Researcher: An aspartate stands out in a proline- and glycine-rich loop of our target, a nuclear transport factor 2 family protein from Actinomycetes.

The target: MTDAELVRRYVDIYNSGDAAALGVFYAADVVLVDPMSPEPMKGREAVLATASAFRRAFPDMLWTLTGDPVVGSGAIAWELHATGTMTGPMPGPDGEILATGKPFAVDMAIFWTLGTGDLIVEECAYFDSTGMLAQLGLMG

The starting antibody Fv: VH: QVQLQQSGPELVKPGASVKISCKASGYTYPMDYANWVKQRPGQGLEWIGRINLLNDEINYSEKFKGKATLTADKSSSTAYMHLSSLTSVDSAVYFCARLFFPLFSKDFTIYWGQGTSVTVSS VL: DILLTQSPAILSVSPGERVSLSCRASQSIDNYLHWYQQRTNGSPRPLIKYASTLASGIPSRFSGSGSGTDFTLNINSVESEDIADYFCQQAKNGVYTFGAGTKLELK

Predicted structure:
Amino acid sequence: MTDAELVRRYVDIYNSGDAAALGVFYAADVVLVDPMSPEPMKGREAVLATASAFRRAFPDMLWTLTGDPVVGSGAIAWELHATGTMTGPMPGPDGEILATGKPFAVDMAIFWTLGTGDLIVEECAYFDSTGMLAQLGLMG
Amino acid sequence: QVQLQQSGPELVKPGASVKISCKASGYTYPMDYANWVKQRPGQGLEWIGRINLLNDEINYSEKFKGKATLTADKSSSTAYMHLSSLTSVDSAVYFCARLFFPLFSKDFTIYWGQGTSVTVSS
Amino acid sequence: DILLTQSPAILSVSPGERVSLSCRASQSIDNYLHWYQQRTNGSPRPLIKYASTLASGIPSRFSGSGSGTDFTLNINSVESEDIADYFCQQAKNGVYTFGAGTKLELK
Repeated sequence: MTDAELVRRYVDIYNSGDAAALGVFYAADVVLVDPMSPEPMKGREAVLATASAFRRAFPDMLWTLTGDPVVGSGAIAWELHATGTMTGPMPGPDGEILATGKPFAVDMAIFWTLGTGDLIVEECAYFDSTGMLAQLGLMG
Repeated sequence: QVQLQQSGPELVKPGASVKISCKASGYTYPMDYANWVKQRPGQGLEWIGRINLLNDEINYSEKFKGKATLTADKSSSTAYMHLSSLTSVDSAVYFCARLFFPLFSKDFTIYWGQGTSVTVSS
Repeated sequence: DILLTQSPAILSVSPGERVSLSCRASQSIDNYLHWYQQRTNGSPRPLIKYASTLASGIPSRFSGSGSGTDFTLNINSVESEDIADYFCQQAKNGVYTFGAGTKLELK
């Protein structure tokens, strides 16, 4: 399977709404780094729970590839355009944060480090998180 | 890597007011709840309230309504607490505790400031 | 407000002992219960998030359990550096409370 086919398959499963099915791509001890996260997220189960929370908040979430992946030895970098409407709640530290009904659109860059069996051992995501929060009506 | 700096000690007379600040530096997240906590000497922790720095939404402990007023300046990542009509029972250390959290996870990281001593002397 | 009751108020121990500290909520708080350690003249230090998740940098001799109304903090083998006050804090629905604390001291 080429690296471009791996990315396309991942996006297809992501867009299907079945967050648990993404588990086949991740190592059990994967690390996710996100500029919005205070600490790296560790473990396949935590990464899948985050994907599930995204899908719950944005049932219509859609990822669209915006170019060919850039491939290195054991690494893939790729870009996408994400859209969605916040019609569901998201988790918060003292309870759920209510849906705002507002749409967002954001460009993202994702960096994968691959390990044994071409499983993702590290994922870094970069995007304009402040812009996304403003679009969603989560900033005053 | 986040660092919190609270304003310095206050020595004031009964009936005065004080305003305590809590500035975050380093890396900060847009999702940011600034909590204030009172501790008298030899006593436990009392939650005063918290302000959401994103939208200025405030929750107060019922005990501290009318005593404490929380504000924030998002552009400087600084939370403020104003304490009014001070009496001896208000003499305490006041902690700022900033709770940062990512989108789409209920995980969080909490940082505590060094505390600000307020002494009300007659 | 949701009342948190911690017991015992004071616990005297020898190094190496296993200890359990109790925190009970006046109503269900699911797993929105956090534990803090505070040494003399120090700021509170996060120990346990969401009843059972160790905070960053906390030794594995600490563990937490419970949900709903009954919660426990365990120290498997107490070390001298664990001598401190321990507070539970609930975070359900944005109105927080602390328990009165348990003082852990040496025999």

Modeller: That is target D94, which forms a salt bridge with HC R50. HC and LC mark the binder's heavy and light chains, each numbered sequentially; unprefixed residues are the target's. All structures and binding effects here are predictions, not measurements.

Researcher: Does the HC F101P mutant lose or gain affinity relative to the starting design?

Modeller: It gains predicted affinity. In CDR-H3, proline keeps phenylalanine's contact with P93 but gives up I97, while HC T109 reaches E39 and LC G94 hydrogen-bonds to D94. Proline may favorably restrain the loop. This becomes the parent sequence, the best so far, on which further swaps build.

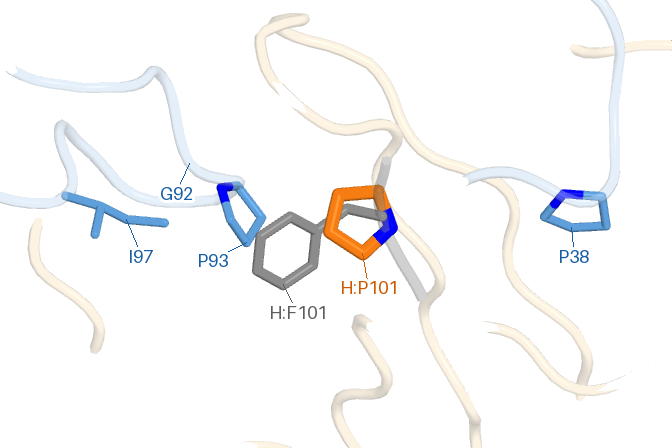
HC F101P near P93 and I97, with the old side chain gray, the new one orange and target residues blue. In every panel, a dashed line is a polar contact in that particular model; the discussion ignores those that don't recur across predictions.

Researcher: Is binding lower or higher after HC M31F/P102S?

Modeller: Higher, as modelled. In CDR-H1, methionine only grazes I97 and L133, whereas phenylalanine rests against helical S129, T130 and L133. Serine eases off S37, and HC Y29 and HC L103 gain hydrogen bonds to the M36 backbone. Neither swap can take sole credit, and both carry forward.

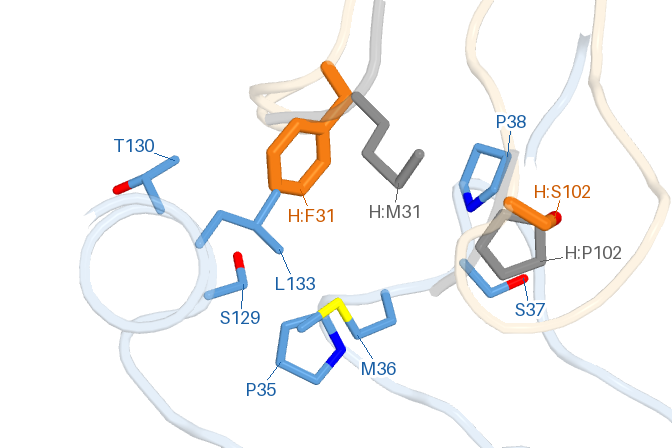
HC M31F/P102S with target M36, S37, S129, T130 and L133.

Researcher: Would LC Y32F make a stronger or weaker binder?

Modeller: Weaker, by prediction, so tyrosine stays. Either CDR-L1 ring lies against P93, D94 and G95, so local contacts don't explain it. Elsewhere, HC P30 and HC F31 lose T130, which may contribute.

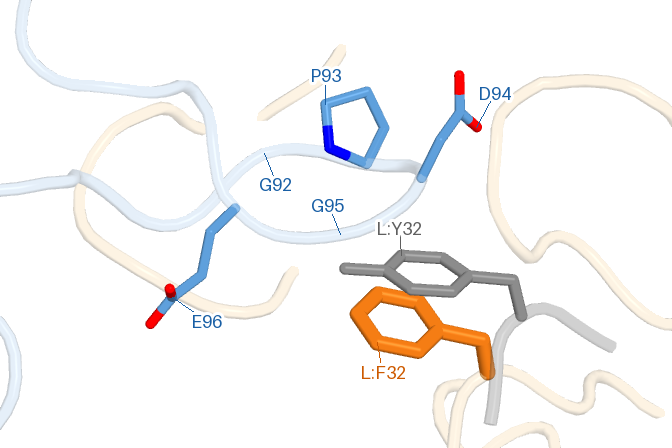
LC Y32F beside target P93, D94 and G95.

Researcher: Up, down or flat: binding after HC P101L/L103F?

Modeller: Far down in the predictions. Within CDR-H3, leucine keeps P93 and adds G92, while phenylalanine adds M132 but loses the backbone hydrogen bond to M36. HC Y29 loses its bond there too. Added bulk may not repay lost backbone pairing, though the swaps' effects can't be separated here. The parent sequence stands.

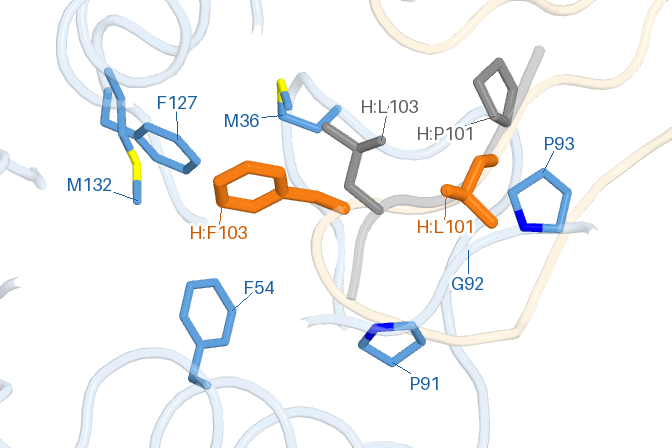
HC P101L/L103F with target M36, G92, P93 and M132.

Researcher: Does the antibody bind better with HC F104K?

Modeller: No, it is predicted to bind far worse, so phenylalanine stays. That CDR-H3 ring sits among F54, F58, M90 and M132, where burying a charge would probably be costly. The mutant can't be placed reliably, so its contacts are unknown.

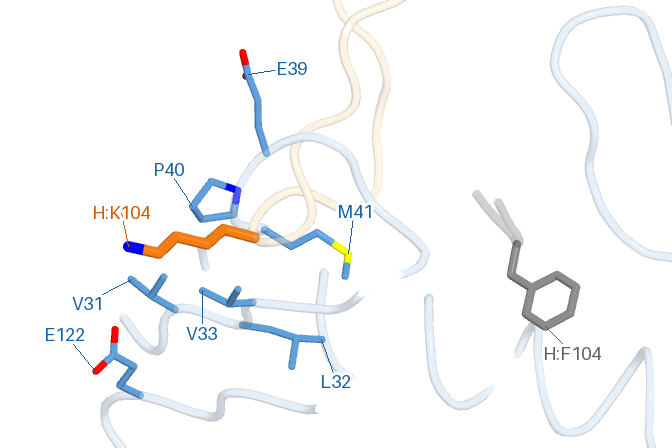
HC F104K laid onto the parent sequence's pose, with target V33, E39 and M41.

Researcher: Could HC L103F/D107N cost the binder some grip?

Modeller: No, the modelled grip tightens, and both CDR-H3 swaps are kept. Phenylalanine now preserves the M36 backbone bond and extends leucine's contacts to M90, P93 and I97. Asparagine hydrogen-bonds to E39, which the unengaged aspartate may have repelled, and LC K49 gains a salt bridge there. This suggests the earlier pair's setback comes from HC P101L or that particular combination.

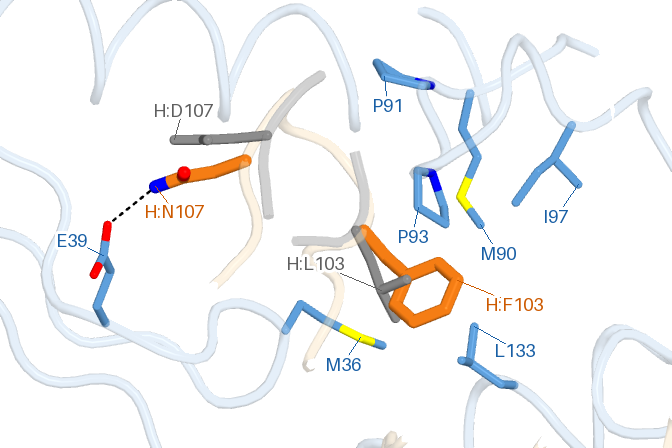
HC L103F/D107N with target M36, E39, M90, P93 and I97.

Researcher: Does LC Y50F lose or gain affinity against the parent sequence?

Modeller: Neither, as computed, and it isn't adopted. Removing this CDR-L2 hydroxyl removes a hydrogen bond to the P93 backbone, but LC Y32 gains bonds to the G92 and G95 backbones, perhaps compensating.

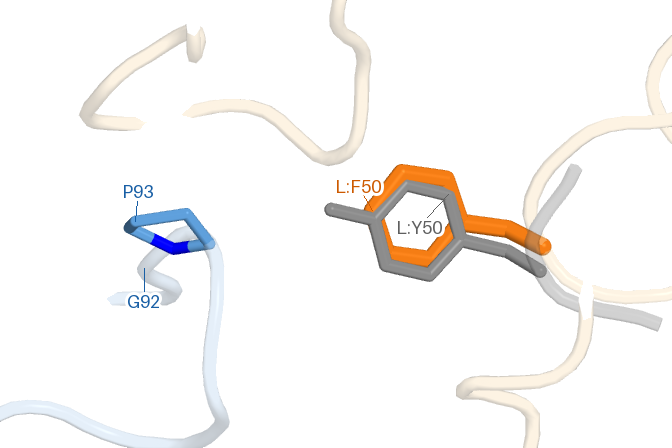
LC Y50F beside target G92 and P93.

Researcher: Is binding lower or higher after HC S102P?

Modeller: Predicted binding is much lower, so serine stays. It only brushes the target, as does the restored proline, yet HC Y29 loses its bonds to the M36 and S37 backbones. Proline's constrained backbone may reshape CDR-H3 and disturb its neighbors.

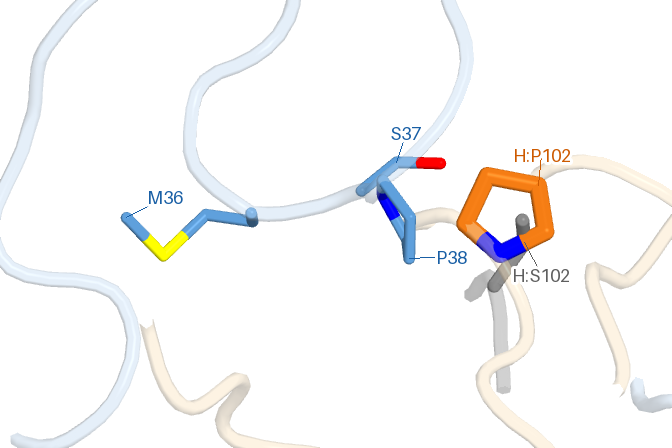
HC S102P near target M36, S37 and P38.

Researcher: Would you call the HC F104N mutant stronger or weaker?

Modeller: Much weaker in the model, and it is dropped. Asparagine keeps M36 and F54, meets T50 and hydrogen-bonds to D34, but abandons A53, F58, M90, M132 and the backbone bond to P91. A small polar group seems a poor exchange for filling that hydrophobic pocket.

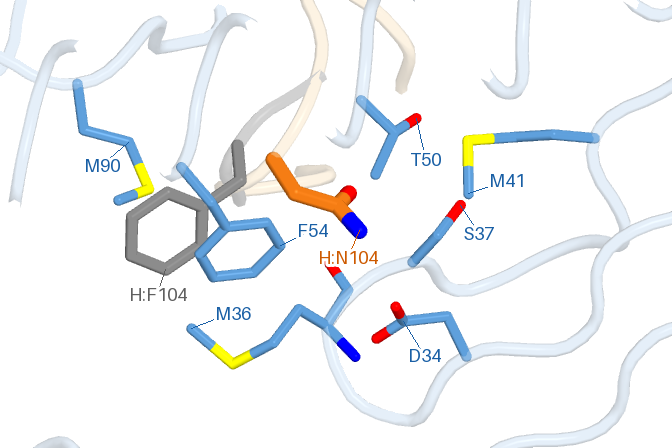
HC F104N with target D34, M36, T50, F54 and M90.

Researcher: Up, down or flat after HC F104Y/N107G?

Modeller: Computed binding goes sharply down, and neither swap is kept. Tyrosine hydrogen-bonds to D34 and leaves F58, M90 and M132, perhaps because its hydroxyl needs a polar partner. Glycine forfeits asparagine's bond to E39. Either loss could matter.

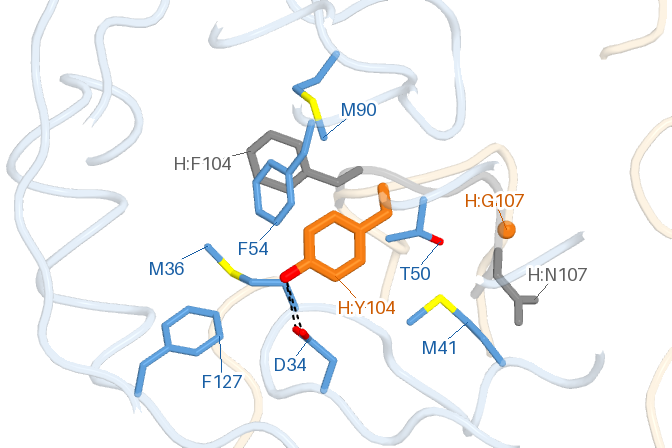
HC F104Y/N107G with target D34, M41, T50, F54 and M90.

Researcher: Does the antibody bind better with HC S105R?

Modeller: No, it is expected to bind about the same, so serine remains. Where this CDR-H3 serine skims M41 and T50, arginine leans on both, hydrogen-bonds to T50 and forms a salt bridge with D34. Desolvating and immobilizing a long charged side chain may cancel those gains.

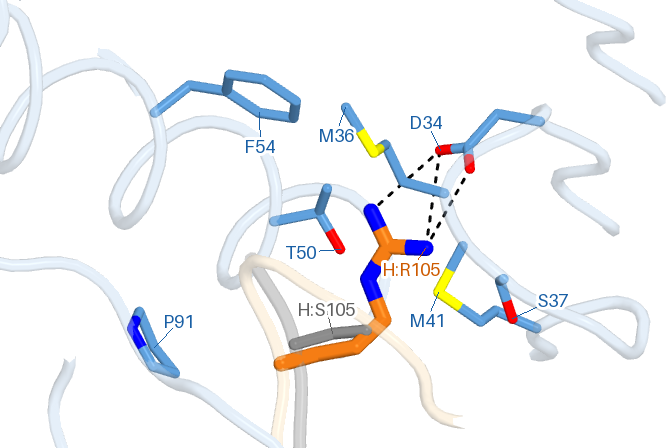
HC S105R with target D34, M41 and T50.

Researcher: Could HC Y29T/F104L cost some grip?

Modeller: Yes, the predicted grip loosens, and the parent sequence stands. In CDR-H1, threonine keeps P38 but loses tyrosine's contacts and hydrogen bonds with M36 and S37. Leucine, though hydrophobic, shifts toward D34, M41 and T50, away from F58, M90 and M132. Both may lack the necessary reach, but neither is isolated here.

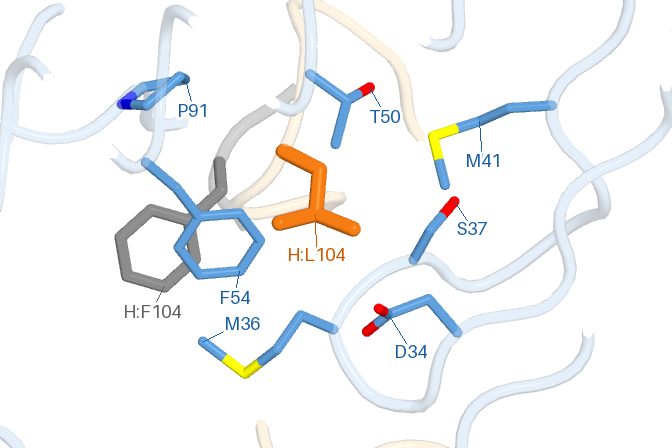
HC F104L with target D34, M36, M41, T50 and F54.

Researcher: Does the HC R50L/F104W mutant lose or gain affinity?

Modeller: It loses a great deal of predicted affinity and is set aside. Leucine in CDR-H2 can't replace arginine's salt bridge to D94. Tryptophan meets M90, I97 and L133 but leaves F54 and F58, and may be too large for the pocket. The binder also sits differently, making blame hard to assign.

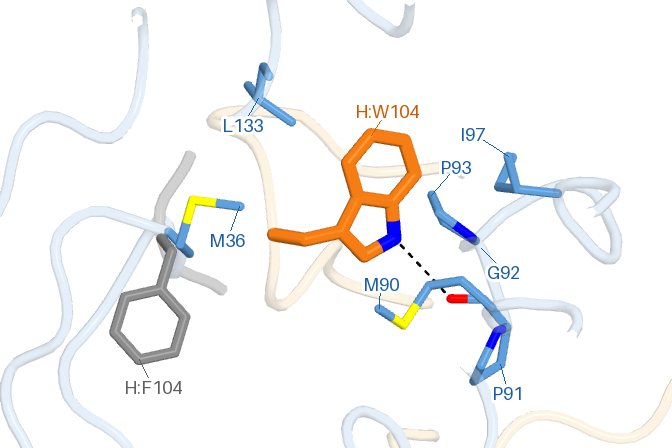
HC F104W with the old binder laid onto the new pose, near target M90, I97 and L133.

Researcher: Is binding lower or higher after HC Y29F?

Modeller: Far lower, by prediction, so tyrosine stays. Phenylalanine holds only P38, without the bonds to the M36 and S37 backbones, and nearby HC F31 loses S129 and T130. The hydroxyl appears to anchor CDR-H1, although the contacts don't settle why this fares worse than HC Y29T/F104L.

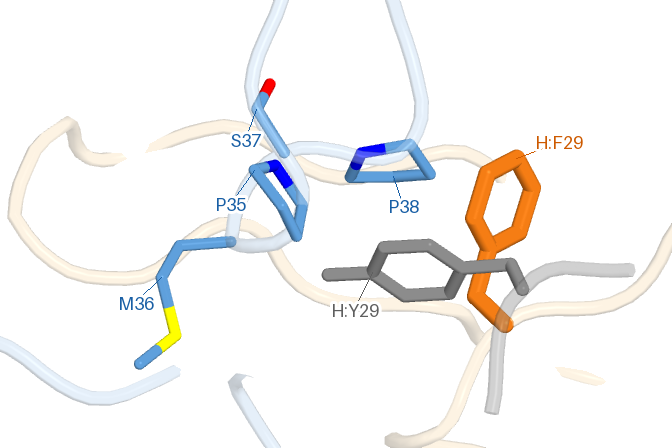
HC Y29F beside target M36, S37 and P38.

Researcher: Which design comes out best overall?

Modeller: The one carrying HC M31F/F101P/P102S/L103F/D107N. It is predicted to bind far better than the start, with a confidently modelled interface.

Its sequence: VH: QVQLQQSGPELVKPGASVKISCKASGYTYPFDYANWVKQRPGQGLEWIGRINLLNDEINYSEKFKGKATLTADKSSSTAYMHLSSLTSVDSAVYFCARLFPSFFSKNFTIYWGQGTSVTVSS VL: DILLTQSPAILSVSPGERVSLSCRASQSIDNYLHWYQQRTNGSPRPLIKYASTLASGIPSRFSGSGSGTDFTLNINSVESEDIADYFCQQAKNGVYTFGAGTKLELK

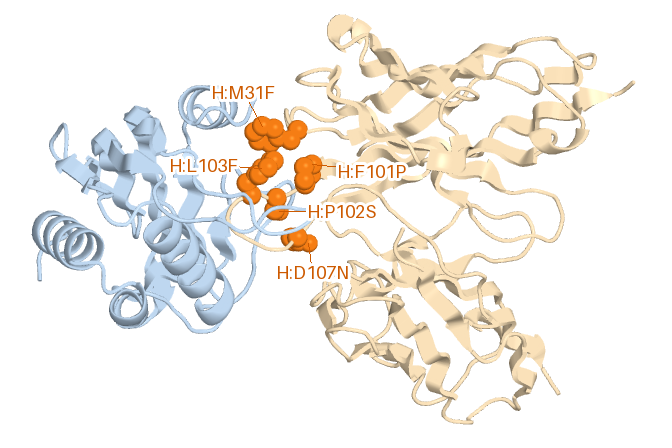
The whole final complex, with the target pale blue, the binder pale orange and side chains that differ from the start as orange spheres.

Researcher: What does this target want from a binder?

Modeller: The predictions favor a hydrophobic center: HC F104 among F54, F58, M90 and M132, HC F103 across M36, P93 and I97, and HC F31 against the helix bearing L133. HC P101 and HC S102 appear to give CDR-H3 a suitable shape.

Around that center, they favor polar partners: the HC Y29 hydroxyl for the M36 and S37 backbones, HC R50 and LC Y96 for D94, and neutral HC N107 with positive LC K49 for E39.

They argue against proline at HC 102, removing the hydroxyl from HC Y29 or LC Y32, and replacing HC F104, since every mutant that does so, alone or with another swap, has weaker predicted binding.